The target was an MmcQ/YjbR family DNA-binding protein from Flavobacteriaceae, with this sequence: MIPYDFILERLYPLELRHKKMFGIDAFYYKEKIVFCLREKESNNDDNGVWIATKIDFHESLKEQIKDLRMIKMYPIKSWILLPADSDYFEEGVETIATLIKQNSPYVGVIPKPKKKKKKNTTK

The starting design was an 80-residue minibinder: NDPNTFYLLMFVDGKLMDVERTNALDYESDEEIEELFDAIFGDNGGHTSNLVIVSPEEAQKISSEDELLALVRKKLAELQ

Backbone model:
């Protein structure tokens, strides 16, 4: 089941696409990945909402949402975490949903197109 | 013993970071799997993330952890 699914209710009536990989629930709005939801027993410090953003926007997001921090278990810098155990988790989720509904540039990344490359370039 | 079982393995800078046992019926293609992996774990802050896919056909041929690791190392070398 999808963890913290009350965020989806806050995003109504926006239509999101849902994909899952490595126990992480990823959500897309339009052409952007906007957030992931993680609730696993392993590395549970990183459970919560993974906000898709650019590293340049991390400080602006921290001004709006308390307790945001970097993910510890992966060296991934284009996400910022709202931890599930934060006392401000529900308030933070409200702000994330508001930013997405407002089409804020602070939330959401257009995934880069993957070009197929040959390992051996023979001509 | 589900014939659609396959494995996804995530490597970051050559280190195995995660393993997922999953089902081929949840995906339409390897391209879908790779695109989703890149969307979540791709090119973040100068680290190299690699996905290794062990197909259902390959998974059925593996009878030990040593055989799995050998196949995974072969596939990882092919990504170079």
């Amino acid at each position: 089941m999808i963890p913290y699914d009350f965020i989806l209710e806050r995003l109504y009536p926006l239509e999101l696409r849902h994909k899952k990989m490595f126990g992480i629930d990823a959500f897309y709005y339009k052409e952007k990945i906007v957030f992931c939801l993680r609730e696993k027993e392993s590395n549970n410090d990183d459970n919560g909402v993974w906000i898709a953003t650019k590293i340049d926007f991390h400080e602006s997001l921290k001004e709006q949402i308390k307790d945001l921090r970097m993910i510890k278990m992966y060296p991934i810098k284009s996400w910022i975490l709202l931890p599930a155990d934060s006392d401000y988790f529900e308030e933070g989720v409200e702000t994330i949903a508001t930013l997405i509904k407002q089409n804020s540039p602070y939330v959401g990344v257009i995934p880069k197109p993957k070009k197929k490359k040959k390992k051996n370039t023979t001509k | 013993n589900d014939p659609n079982t396959f494995y996804l393995l995530m490597f970051v800078d050559g280190k195995l970071m995660d393993v997922e046992r999953t089902n081929a019926l949840d995906y339409e293609s390897d391209e879908e799997i790779e695109e989703l992996f890149d969307a979540i774990f791709g090119d973040n802050g100068g680290h190299t993330s690699n996905l290794v896919i062990v197909s259902p056909e390959e998974a059925q041929k593996i009878s030990s952890e040593d055989e799995l690791l050998a196949l995974v190392r072969k596939k990882l070398a092919e990504l170079q």

Every structure here was generated by a model, and every effect on binding was predicted from those structures rather than measured.

The site spanned strands and loops of the target. Its nonpolar side chains included M21 and Y28 on strands and F22, Y74, P75 and I76 in loops, accompanied by the positively charged R17, K19 and K40. The starting binder met target M21 and F22 with strand residues such as L8 and with F37 of its first helix. From the same helix, L36 reached target K19, M21 and Y28, and F41 reached target F22, I24 and Y74. Binder D18 and E32 formed salt bridges with target K40 and K19, respectively. Each variant was built on, and compared with, the best design so far, called the incumbent.

Predicted binding to the target under the swap E31D was preserved. Position 31, on the binder's first helix, made no steady target contact as either glutamate or the shorter aspartate, and its charge stayed the same. A hydrogen bond from binder D18 to target Y74 disappeared at no evident cost. The starting design remained the incumbent.

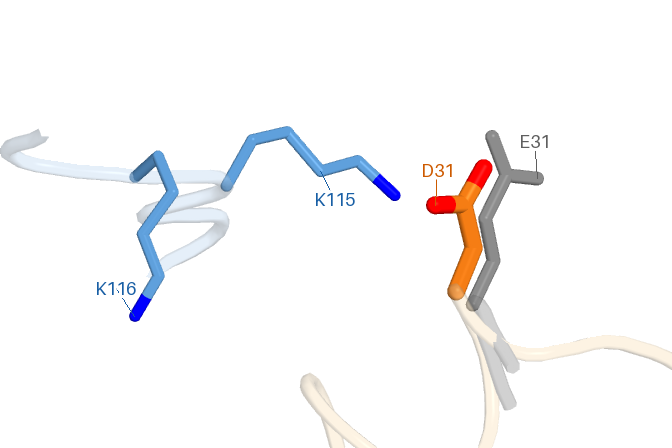
Binder swap E31D is shown with target K115 and K116, with the old side chain in gray, the new one in orange and target residues in blue. Each close-up shows one of several predicted models, with close polar atoms joined by dashes; only those that persist from model to model count as bonds in the text.

The variant combining E20D and N44L outperformed the incumbent in predicted binding. On the binder's second strand, the shorter D20 still touched target F22 and hydrogen-bonded to its backbone, but no longer reached M21. In a binder loop, N44 had only grazed target P75 and I76, whereas leucine settled against them, plausibly a better match for these nonpolar side chains. Elsewhere, binder D26 gained a backbone hydrogen bond to target K19, while some contacts lapsed, including that of binder V12 with target P75. Neither swap could be credited alone, and both were carried forward.

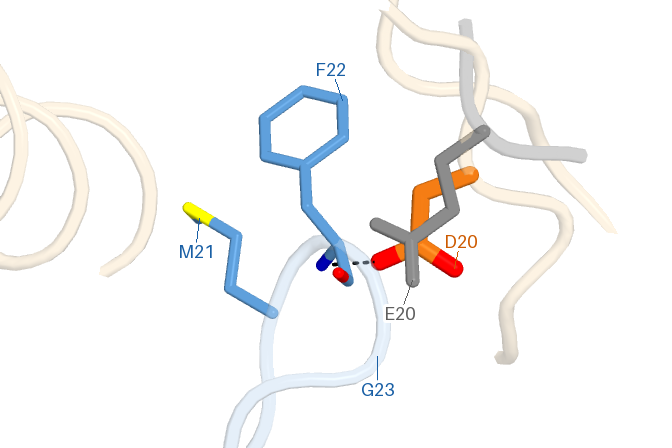
Binder swap E20D is shown with target M21, F22 and G23.

Per the model, binding after V12I moved upward relative to the incumbent. Valine, on the binder's first strand, had been left without a steady partner, and isoleucine, larger by one carbon, reached target Y74. Binder F41 also gained contact with target I76, and the backbones of binder D43 and target K77 formed a hydrogen bond. A closer fit along this target loop probably accounted for the gain, and I12 was kept.

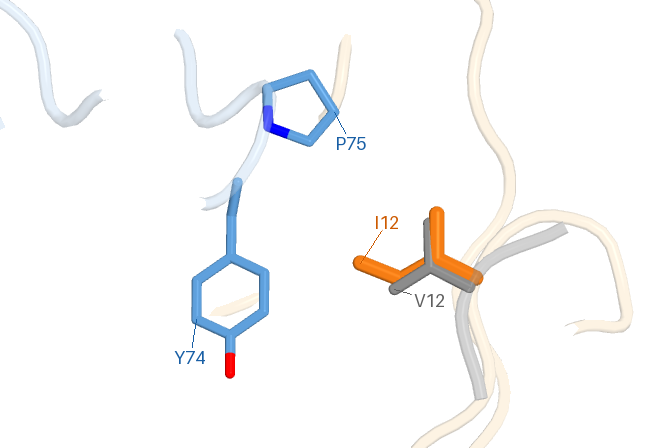
Binder swap V12I is shown with target Y74 and P75.

Relative to the incumbent, D18N with L36K was predicted to strongly disfavor complex formation. The neutral N18 stayed against target F22 but traded the salt bridge with K40 for a hydrogen bond to Y74. On the binder's helix, L36 had rested against target M21 and Y28, while lysine contacted only K19, a residue of like charge. Either the missing charge pair or the lost nonpolar contact could have been responsible, and neither swap was kept.

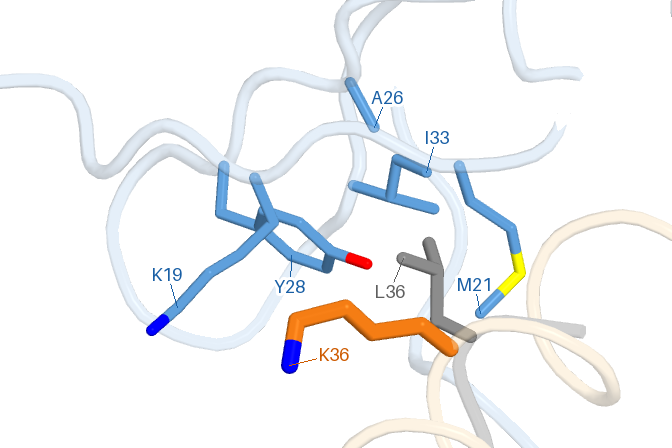
Binder swap L36K is shown with target K19, M21, A26, Y28 and I33.

Modelled engagement of the target by the variant carrying E35D and L36E waned sharply. Shortening binder residue 35 removed its contact with target P111. Binder E36 still lay against target M21 and Y28, and even added contact with K19 and a hydrogen bond to Y28, but binder E32 lost its salt bridge to target R17. A likely cost was placing a carboxylate, which prefers water, against a largely nonpolar patch. Both charges had now fared badly at position 36, although each came with a second swap. The incumbent stood.

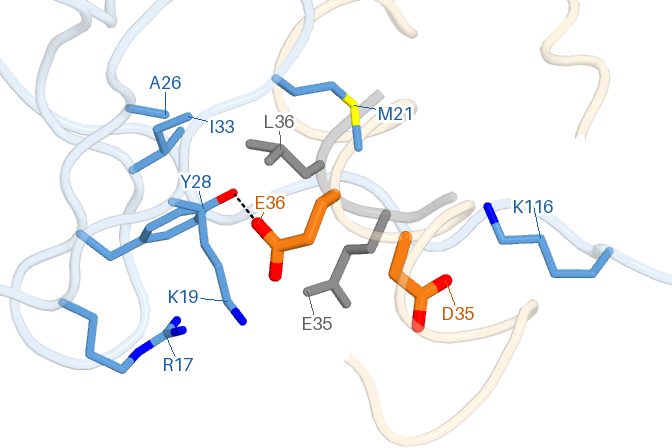
Binder swaps L36E and E35D are shown with target residues including R17, K19, M21 and Y28.

The next variant paired E35R with L44V, and its predicted binding was weaker than the incumbent's. Arginine at binder position 35 gave up the contact with target P111, whereas valine at 44 still touched target P75 and I76. Turning a negative charge positive near a lysine-rich target may have been unfavorable, though this pair alone could not establish that. Both swaps were set aside.

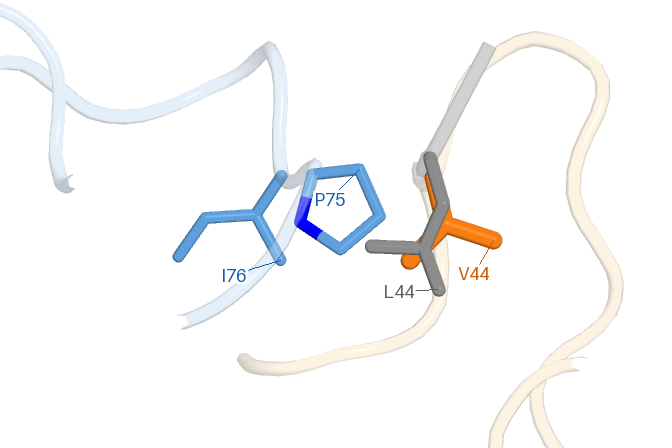
Binder swap L44V is shown with target P75 and I76.

Under L8M and E32Q together, computed binding was preserved. Methionine, flexible and nonpolar, took over leucine's contacts with target M21 and F22 from the binder's first strand. Glutamine at binder position 32 remained against target K19 but lacked the salt bridges that glutamate had made with R17 and K19. Those charge pairs therefore seemed dispensable, unless the methionine was compensating for them. The incumbent was retained.

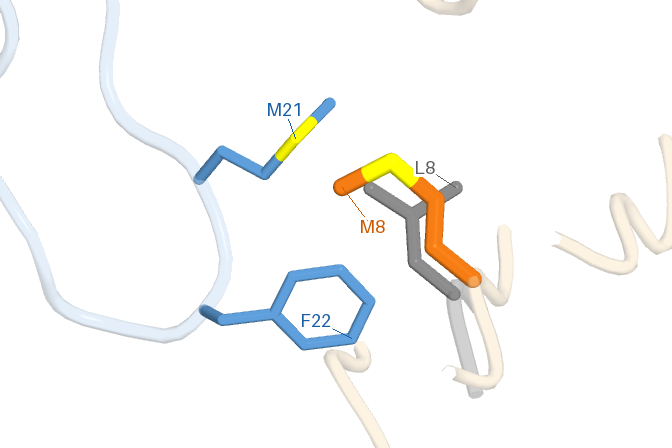
Binder swap L8M is shown with target M21 and F22.

The V72A variant's predicted binding outperformed the incumbent's. This position lay on the binder's third helix, and neither valine nor the smaller alanine made steady contact with the target. Alanine generally suits a helix better than the beta-branched valine, so an effect within the binder was conceivable, but the contacts did not explain the result. A72 was carried forward.

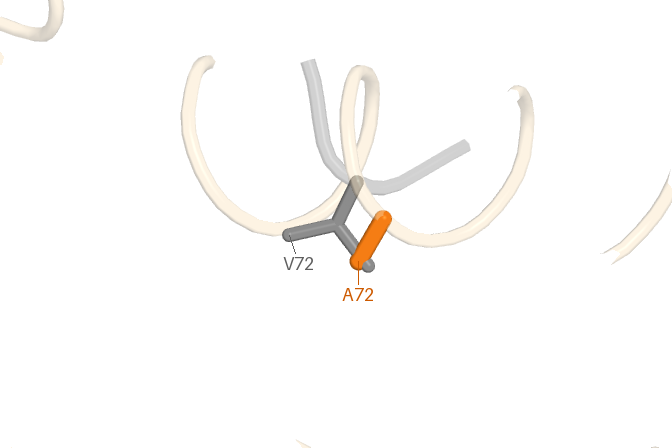
Binder swap V72A is shown, with no target residue close enough to be drawn.

Per the model, binding after L8P moved far downward. Leucine had touched target M21 and F22, but proline reached only F22, and the binder shifted on the target. Binder D18 lost its hold on target F22 and K40, while binder D20 picked up the K40 salt bridge and let go of the F22 backbone. Proline has no backbone amide hydrogen and fits poorly within a strand. Since methionine had been tolerated here, distortion of the binder's sheet was a reasonable inference. L8 stayed.

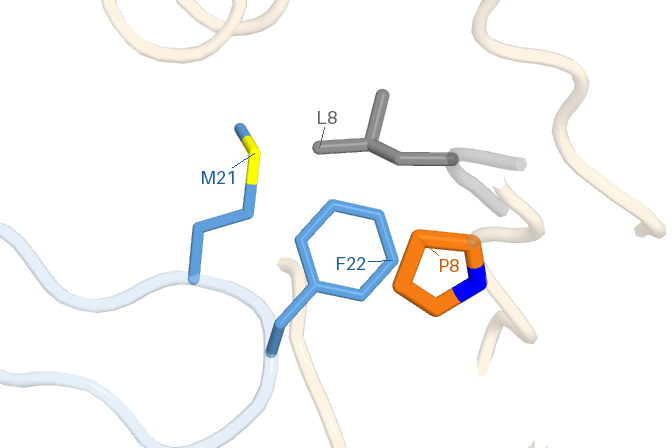
Binder swap L8P is shown with target M21 and F22.

Relative to the incumbent, A39Y seemed in the model to heavily disfavor complex formation. Alanine, on the binder's first helix, had nestled against target I33 and P111, with its backbone hydrogen-bonded to target W79. Tyrosine kept the nonpolar contacts and added target Y28, but the hydrogen bond passed to binder I40, which lost contact with target W50. Binder E32 and E35 also parted from target R17 and P111, respectively. The ring was probably too bulky to let the helix sit as before, and alanine was retained.

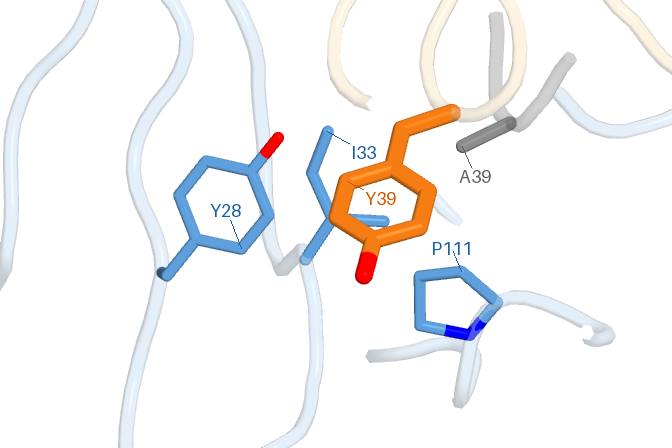
Binder swap A39Y is shown with target Y28, I33 and P111.

Predicted engagement of the target by the F41L variant waned. Phenylalanine had reached from the binder's first helix to target F22, Y74 and I76, and leucine held on to Y74 alone. Although still nonpolar, it apparently lacked the size and flat aromatic face needed to span these target loops. New contacts elsewhere, such as binder I12 with target P75, did not make up the difference, so F41 stayed.

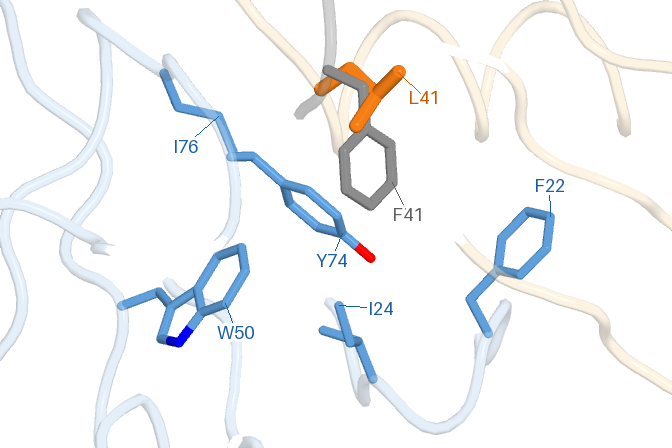
Binder swap F41L is shown with target F22, I24, W50, Y74 and I76.

For the L44M variant, computed binding was on par with the incumbent's. Methionine maintained the binder loop's contacts with target P75 and I76 and extended them to Y74. The added reach brought no clear benefit, suggesting that leucine already covered the useful part of this patch. The swap was not adopted.

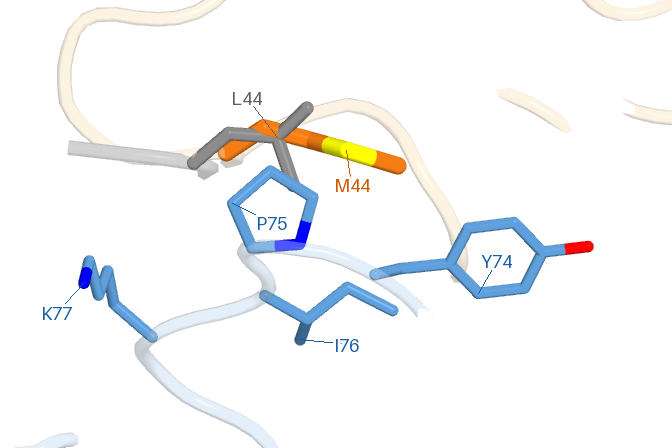
Binder swap L44M is shown with target Y74, P75, I76 and K77.

Binding under Y27F was predicted to be preserved. Tyrosine in this binder loop had hydrogen-bonded to the backbone of target K20. Phenylalanine, which lacks the hydroxyl, lost that bond and leaned against target K19 instead. Either the bond was worth little, as is common where water competes, or the new contact offset its loss. The incumbent kept Y27.

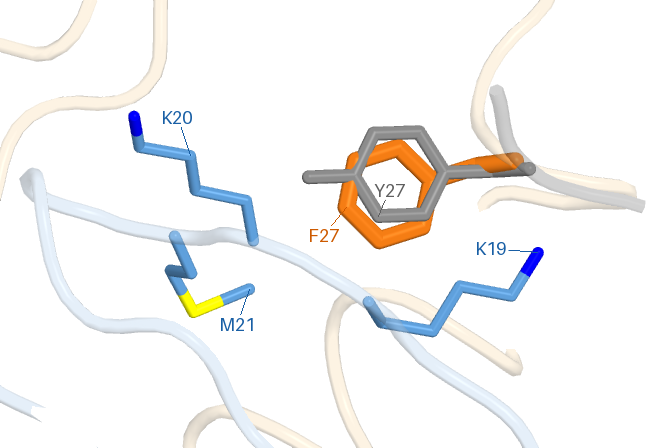
Binder swap Y27F is shown with target K19, K20 and M21.

The L79M variant's modelled binding paralleled the incumbent's. One nonpolar side chain replaced another on the binder's third helix, and neither had a steady partner on the target, consistent with the lack of an effect. Leucine remained.

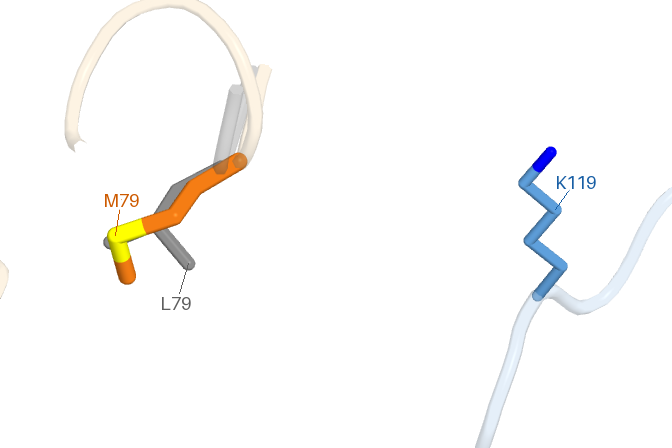
Binder swap L79M is shown with target K119.

Per the model, binding after I33F and L44D together moved downward. Binder residue 33, on the first helix, touched target M21 both before and after its swap. Aspartate at binder position 44, however, lost leucine's contacts with target P75 and I76, and binder D26, E32 and E35 each lost contact with a target partner. A short, charged side chain seemed a poor match for that nonpolar patch, although the bulkier F33 could also have contributed. Neither swap was kept.

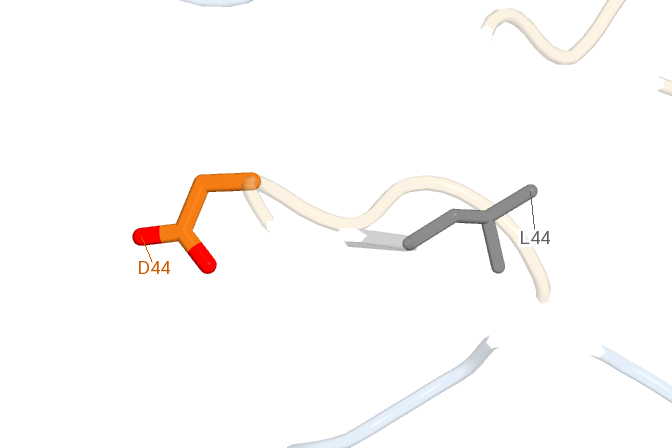
Binder swap L44D is shown with the old binder laid onto the new pose and no target residue close enough to be drawn.

Relative to the incumbent, F41P with L44V was predicted to greatly disfavor complex formation. Where phenylalanine had lain against target F22, Y74 and I76, proline only brushed Y74, I76 and W79. Binder V44 also had no steady contact, although valine had reached target P75 and I76 in an earlier variant. Proline removed the aromatic ring and may also have distorted the helix and the loop after it, which would fit a larger loss than that from F41L. The pair was discarded.

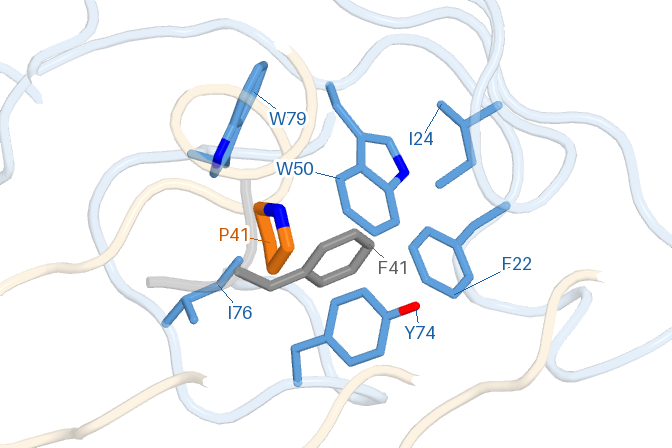
Binder swap F41P is shown with target residues including F22, Y74, I76 and W79.

With L44V alone, modelled engagement of the target persisted essentially unchanged. Valine touched target P75 and I76 as leucine had, and the neighboring binder D43 gained contact with target K77. This helped in reading the earlier pairs containing L44V: their losses most likely came from E35R and F41P, alone or in combination with the valine. The incumbent kept L44.

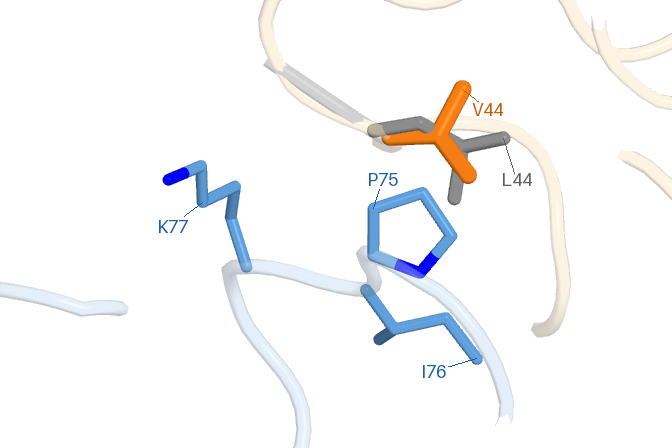
Binder swap L44V is shown with target P75, I76 and K77.

For the E32Y variant, predicted binding was weaker than the incumbent's. Tyrosine stayed against target K19 but could not form glutamate's salt bridges with R17 and K19. Glutamine had lost those too, without evident harm when paired with L8M, so charge alone was an unlikely explanation. Here, hydrogen bonds from binder D26, Y27 and D43 to target K19, K20 and K77, respectively, also disappeared, suggesting that the large ring disturbed the wider fit. E32 stayed.

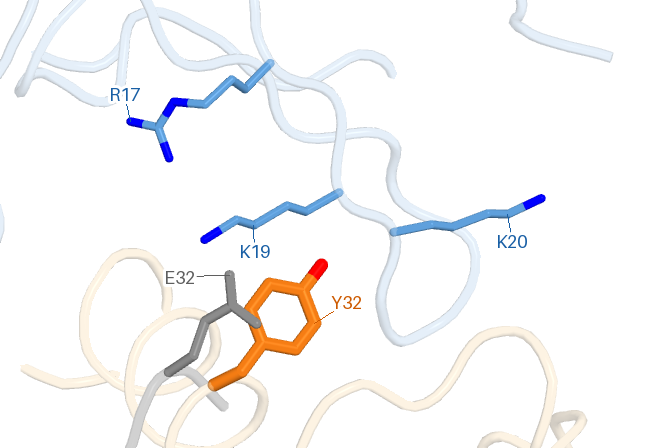
Binder swap E32Y is shown with target R17, K19 and K20.

Computed binding under E78Q was preserved. The swap removed a negative charge from the binder's third helix, at a position where neither side chain steadily met the target. It was not carried forward.

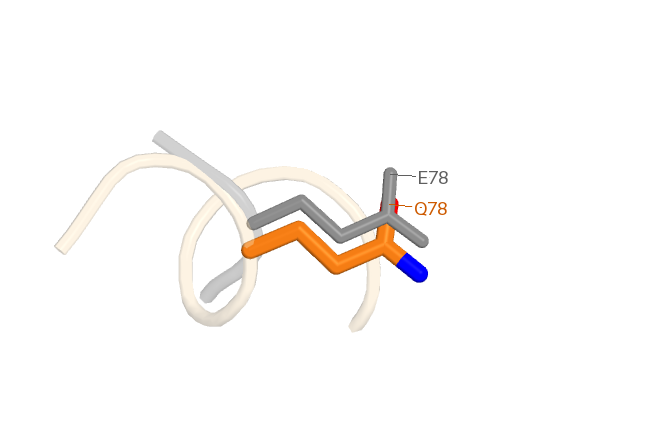
Binder swap E78Q is shown, with no target residue near enough to be drawn.

The best design overall was the incumbent established by V72A, which also carried V12I, E20D and N44L. Its predicted binding was far better than that of the start, and its interface was modelled with confidence. Its sequence was: NDPNTFYLLMFIDGKLMDVDRTNALDYESDEEIEELFDAIFGDLGGHTSNLVIVSPEEAQKISSEDELLALARKKLAELQ

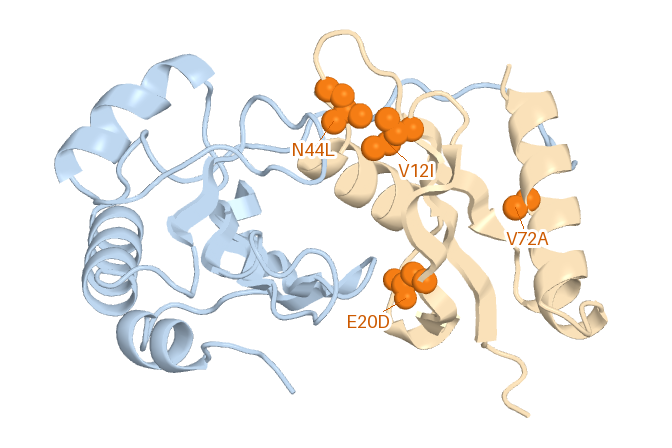
The whole final complex is shown with the target in pale blue, the binder in pale orange and the side chains that differ from the start as orange spheres.

Taken together, the predictions favored a binder that covered target M21, F22 and Y28 and the loop from Y74 to I76 with well-fitted nonpolar side chains. On the binder, that meant leucine or methionine at 8, isoleucine over valine at 12, phenylalanine over leucine at 41, and leucine, methionine or valine at 44. Leucine was preferred at 36, on the evidence of paired swaps, and the small alanine at 39. Binder M10, F37, I40 and L51 also lined the interface but were never varied. Around this core, the favored design kept acidic D18, D20, E32 and E35, though the value of each charge remained uncertain, and away from the interface it had alanine at 72. The predictions argued against proline at 8 or 41 and tyrosine at 32 or 39, and, less directly, against a charge at 36, aspartate at 44 or arginine at 35.